A histidine on a helix is the landmark of this site on a BON domain-containing protein from Actinomycetes. Beside it run strands that mix hydrophobic side chains with arginines. The binder is an antibody Fv. Every structure and binding outcome here is computed rather than measured.

Target: MPEATYQVRVSGVIPDELLAELHDLTVSVEPPETVLHGSLPDQSAVVGLISRIHGLGLRLIEVRRLPAPEGPGGF

Starting design: VH: QVQLVQSGAEVKKPGSSVKVSCKASGGTDGIYIVSWVRQAPGQGLEYLGEVLEVSGTKNYNKKFKGRVTITADKSTSTAYMELSSLRSEDTAVYYCARELWYLDEGDESPLYWGQGTMVTVSS VL: DVVMTQSPLSLPVTLGQPASISCRSSQSVTDSEGIHYLNWFQQRPGQSPRRLIYKASNRASGVPDRFSGSGSGTDFTLKISRVEAEDVGVYYCMQGLRNPPTFGQGTKLEIK

Numbering is sequential along each chain. Binder residues are marked VH or VL, and all others belong to the target. Each trial mutates the parent, the best design so far.

VH Tyr102 grazes Val63, and VL Asn99 rests against Arg59. What happens to binding on mutating VH tyrosine 102 to leucine and VL asparagine 99 to threonine?

Prediction: It likely goes up, and both mutations enter the parent. The leucine lies against Tyr6, Gln43 and Val46, the threonine hydrogen bonds to Ser11 and Arg59, and VH Glu105 gains a backbone bond with Arg65. Either mutation, or both, could be responsible.

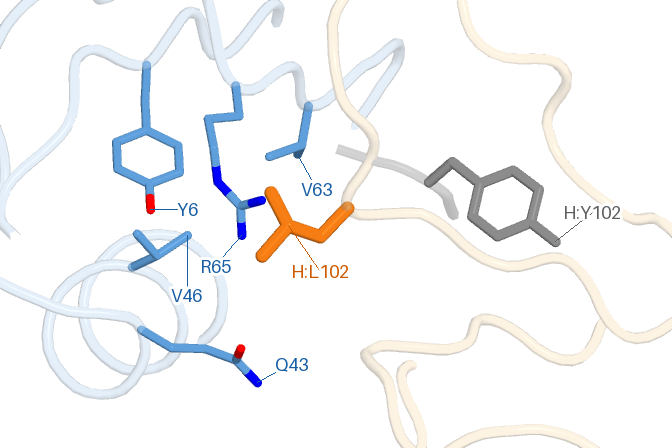
VH tyrosine 102 (gray) to leucine (orange), with target Tyr6, Gln43, Val46 and Val63 in blue. Throughout, dashed lines are the polar contacts of just the one model drawn; the text goes by what most predictions agree on, which may be fewer bonds.

VH Ser55 touches Ser51 on the helix. Which word describes the effect on binding of VH serine 55 to aspartate?

Prediction: Decline, so the parent stays. The aspartate hydrogen bonds to Ser51, while VL Tyr37 loses its bond to Arg9. A neutral partner may not repay the cost of stripping water from a charged group.

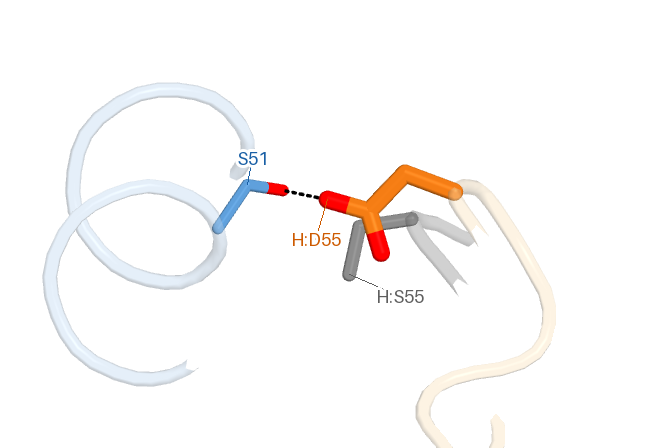
VH serine 55 to aspartate, with target Ser51.

VH Leu102 contacts Tyr6, Gln43 and Val46. True or false: would VH leucine 102 to phenylalanine boost affinity?

Prediction: False; modelled affinity stays level, and leucine remains. The ring only brushes Val63, which suggests that the leucine's packing is dispensable.

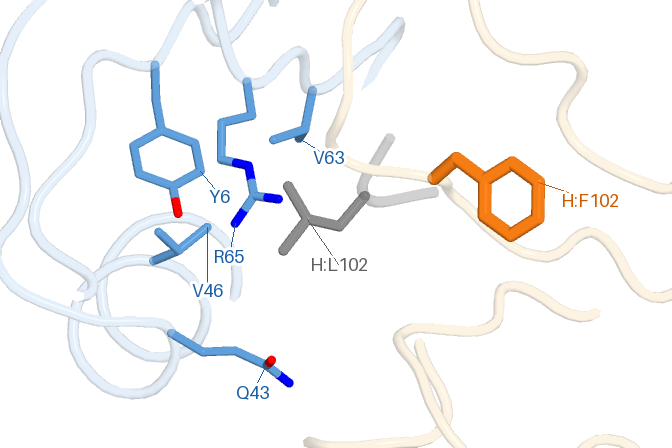
VH leucine 102 to phenylalanine, with target Tyr6, Gln43, Val46 and Val63.

VH Leu52 sits against Ile50 and His54, and VL Asp31 forms a salt bridge with Arg9. Is binding better or worse with VH leucine 52 to asparagine and VL aspartate 31 to arginine?

Prediction: Far worse, and neither is kept. The binder cannot be placed reliably, so its contacts are unknown. Plausibly, asparagine suits the hydrophobic contact poorly and arginine repels Arg9, but the effects cannot be separated.

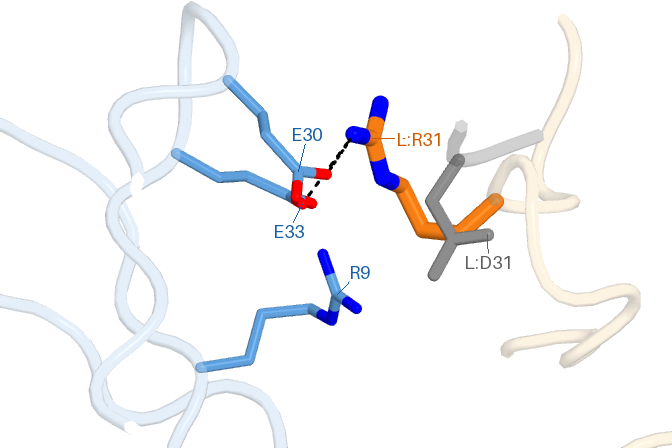
VL aspartate 31 to arginine, with target Arg9, Glu30 and Glu33.

VH Glu50 hydrogen bonds to His54, while VL Asp31 pairs with Arg9. What happens to binding with VH glutamate 50 to serine and VL aspartate 31 to tryptophan?

Prediction: It likely drops sharply, and the parent stands. No trustworthy arrangement of the complex emerges. Serine may be too short to reach the histidine, or tryptophan too bulky for its charged surroundings.

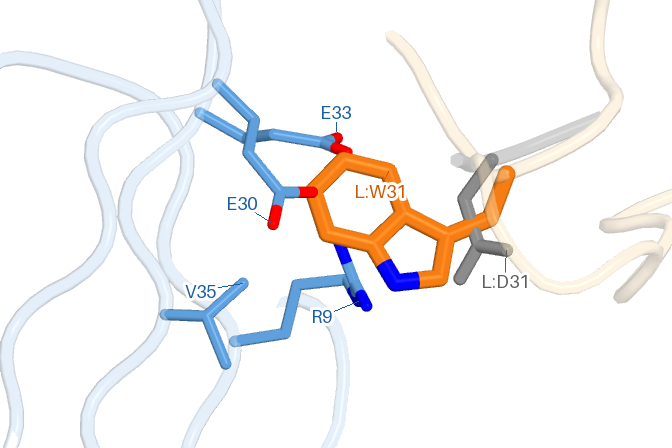
VL aspartate 31 to tryptophan, laid onto the parent's pose, with target Arg9, Glu30, Glu33 and Val35.

VH Leu52 meets Ile50 and His54, and VH Trp101 spans Leu60 through Val63. What follows from VH leucine 52 to threonine and VH tryptophan 101 to tyrosine?

Prediction: Decline, a large one, so both are dropped. The model is too uncertain to show contacts. Packing may suffer on the helix, the strand or both.

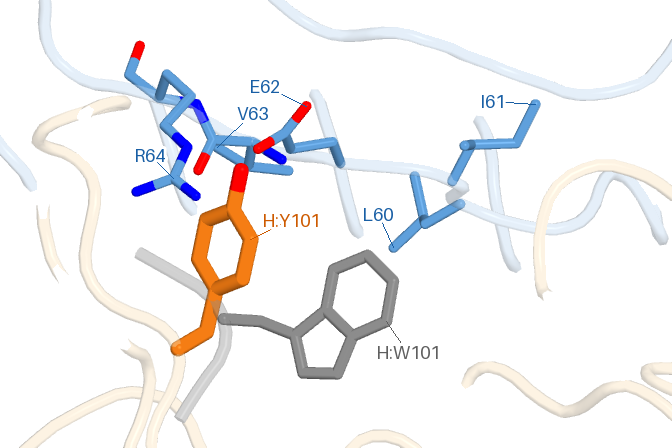
VH tryptophan 101 to tyrosine, laid onto the parent's pose, with target Leu60 through Arg64.

VH Trp101 still covers Leu60, Ile61, Glu62 and Val63. True or false: would VH tryptophan 101 to leucine raise affinity?

Prediction: True, computed affinity rises greatly, and this variant becomes the parent. Leucine touches just Leu60 and Val63. Elsewhere, VH Asn59 trades its hydrogen bond to Gly57 for bonds to His54, and VH Glu50 meets Arg59. A compact hydrophobic side chain probably lets the binder seat better than a broad ring does.

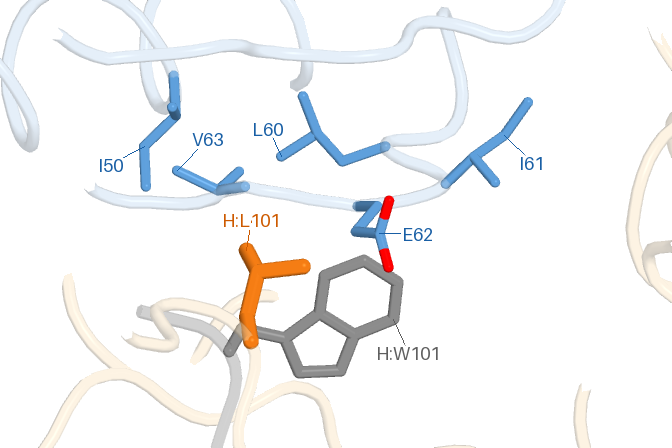
VH tryptophan 101 to leucine, with target Ile50 and Leu60 through Val63.

VH Leu52 contacts Ile50 and His54, and VH Asn59 hydrogen bonds to that histidine's backbone and side chain. Do VH leucine 52 to isoleucine and VH asparagine 59 to aspartate leave binding better or worse?

Prediction: Far worse, so the parent is unchanged. Both new residues touch His54, but the Ile50 contact and the asparagine's hydrogen bonds are gone. Aspartate lacks the amide that donates to a backbone carbonyl, and isoleucine branches differently from leucine; either could matter.

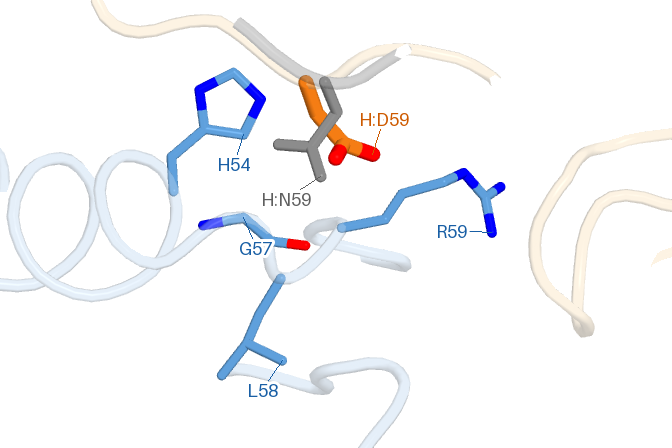
VH asparagine 59 to aspartate, with target His54, Gly57, Leu58 and Arg59.

VL Arg98 leans on Pro32. What happens to binding with VL arginine 98 to glutamate?

Prediction: It likely goes up, and the mutation joins the parent. Glutamate keeps the Pro32 contact, VH Leu101 gains a backbone bond with Val63, and VL Tyr37 switches from Arg9 to target Glu33. No salt bridge appears, but a negative charge may be more welcome near Arg59.

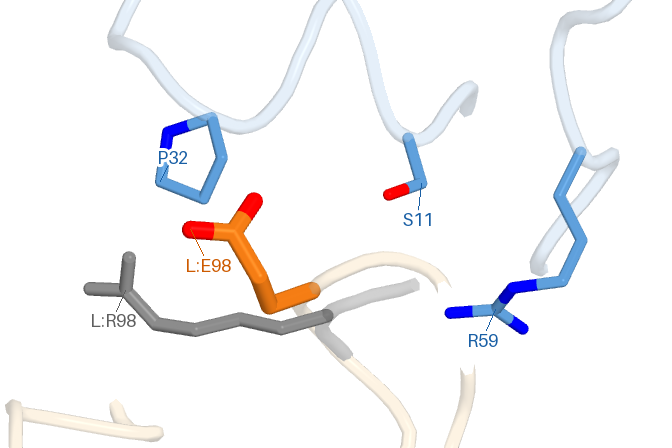
VL arginine 98 to glutamate, with target Ser11, Pro32 and Arg59.

VL Leu97 touches the target's Pro32 and Glu33, and its backbone bonds to Ser11. Which word sums up VL leucine 97 to serine?

Prediction: Decline, so leucine stays. Serine preserves the backbone bond but loses the packing, and the VL Thr99 backbone lets go of Ser11. The larger side chain may help hold this loop in place.

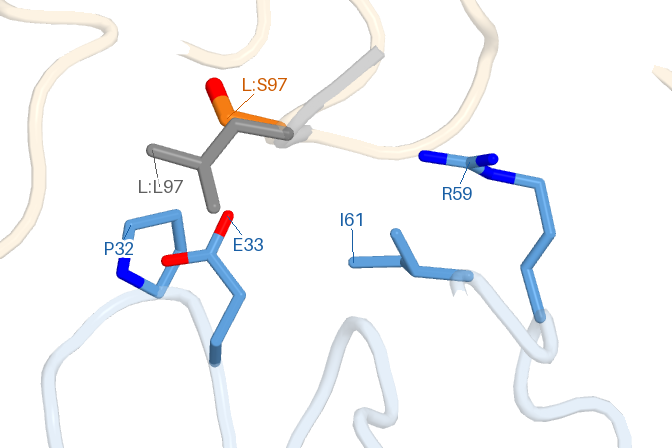
VL leucine 97 to serine, with target Pro32, Glu33, Arg59 and Ile61.

VH Leu101 nestles against Leu60 and Val63, sharing a backbone bond with the latter. True or false: would VH leucine 101 to tyrosine boost affinity?

Prediction: False; expected affinity falls steeply, and leucine is retained. Tyrosine contacts Leu60 and Ile61 and hydrogen bonds to the Leu60 backbone, but abandons Val63. Together with tryptophan, this suggests that large rings fit poorly here.

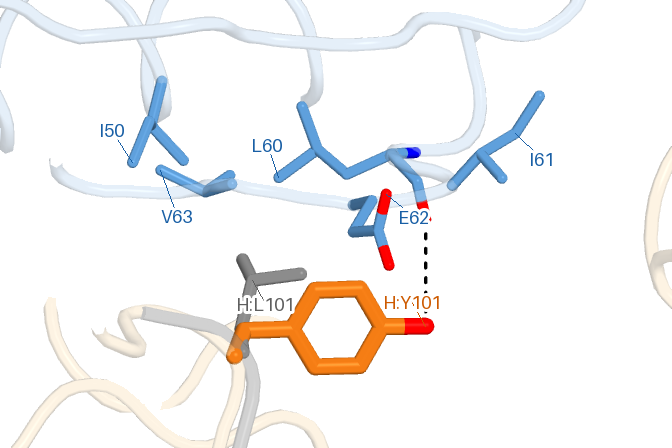
VH leucine 101 to tyrosine, with target Ile50 and Leu60 through Val63.

VH Leu102 now touches Tyr6 and Val63. With VH leucine 102 to methionine, does the variant hold the target more or less tightly than the parent does?

Prediction: Neither; computed binding looks about equal, and the parent stays. Methionine also reaches Gln43 and Val46, another hint that extra packing here counts for little.

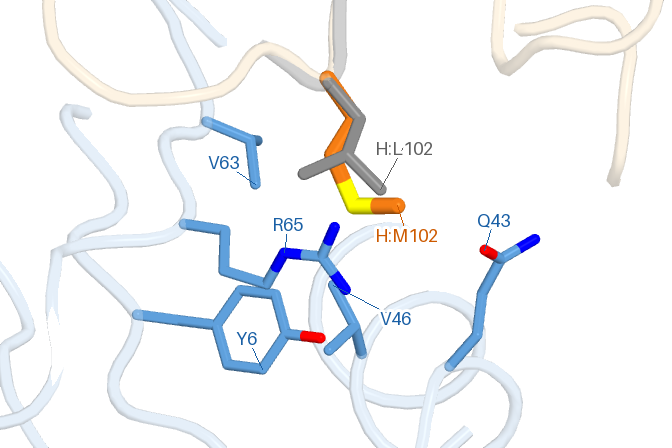
VH leucine 102 to methionine, with target Tyr6, Gln43, Val46 and Val63.

VL Glu33 forms a salt bridge with Arg9. What happens to binding with VL glutamate 33 to aspartate?

Prediction: It likely stays put, and glutamate remains. The shorter acid still pairs with Arg9, so the exact length seems unimportant.

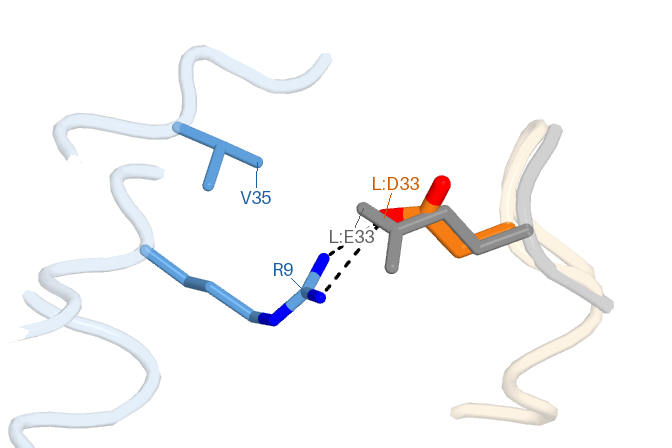
VL glutamate 33 to aspartate, with target Arg9 and Val35.

VH Leu103 rests on Arg64 and bonds backbone to backbone with Val63 and Arg65, while VL Thr99 hydrogen bonds to Ser11 and Arg59. What is the effect of VH leucine 103 to tyrosine and VL threonine 99 to asparagine?

Prediction: None to speak of, and neither is kept. Tyrosine retains the backbone pairing and adds a hydrogen bond to Glu62, while asparagine loses the threonine's side-chain bonds. The changes may cancel, or each may matter little.

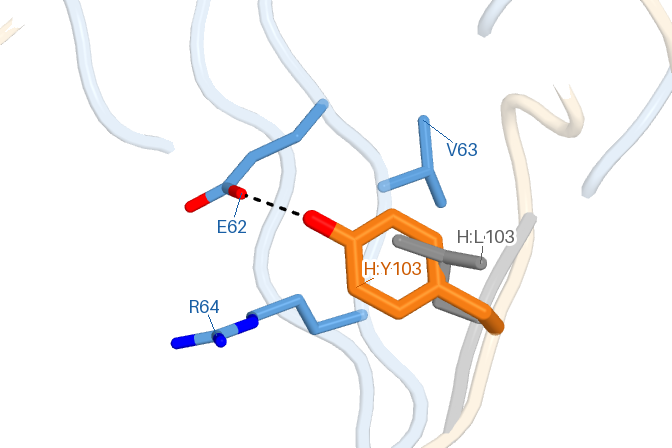
VH leucine 103 to tyrosine, with target Glu62, Val63 and Arg64.

VL Asp31 pairs with Arg9 and lies close to the like-charged target Glu33. True or false: would VL aspartate 31 to serine raise affinity?

Prediction: False; modelled affinity stays level, so aspartate stays. Serine makes only glancing contact with target Glu33. Losing an attraction and a repulsion together may roughly balance.

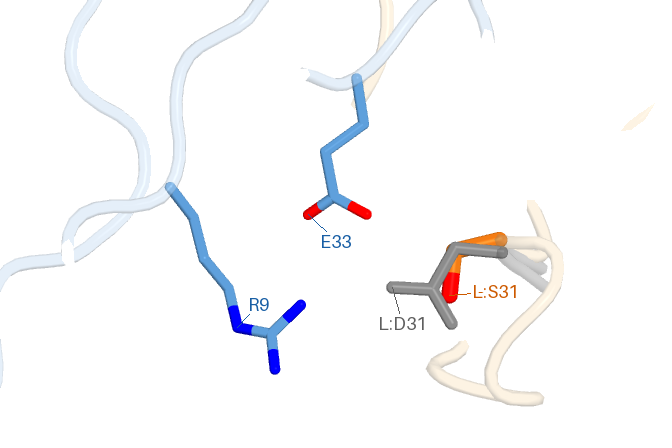
VL aspartate 31 to serine, with target Arg9 and Glu33.

The best design overall carries VH Leu101, VH Leu102, VL Glu98 and VL Thr99, and is predicted to bind far better than the start.

Final design: VH: QVQLVQSGAEVKKPGSSVKVSCKASGGTDGIYIVSWVRQAPGQGLEYLGEVLEVSGTKNYNKKFKGRVTITADKSTSTAYMELSSLRSEDTAVYYCARELLLLDEGDESPLYWGQGTMVTVSS VL: DVVMTQSPLSLPVTLGQPASISCRSSQSVTDSEGIHYLNWFQQRPGQSPRRLIYKASNRASGVPDRFSGSGSGTDFTLKISRVEAEDVGVYYCMQGLETPPTFGQGTKLEIK

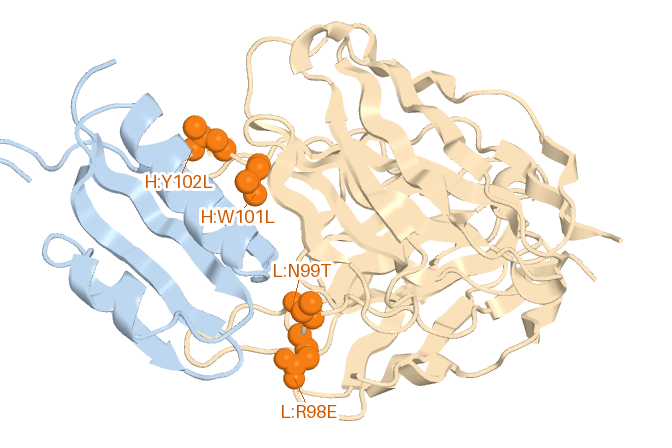
The final complex, with the target pale blue, the binder pale orange and side chains that differ from the start as orange spheres.

The predictions most clearly favor a compact hydrophobic side chain, leucine, at VH 101 against Leu60 and Val63. The rest of that loop pairs its backbone with Val63 and Arg65, and VH 102 accepts leucine, methionine or phenylalanine. Around His54, the favored design keeps VH Leu52 for packing and VH Glu50, VH Thr57 and VH Asn59 for hydrogen bonds, though none is tested alone.

On VL, the predictions favor an acid at 33 facing Arg9, leucine over serine at 97, and glutamate over arginine at 98, while 31 tolerates aspartate or serine. They argue against large rings at VH 101 and aspartate at VH 55, and, on the weaker evidence of paired mutations, against arginine or tryptophan at VL 31 and against disturbing the residues that surround the target's histidine.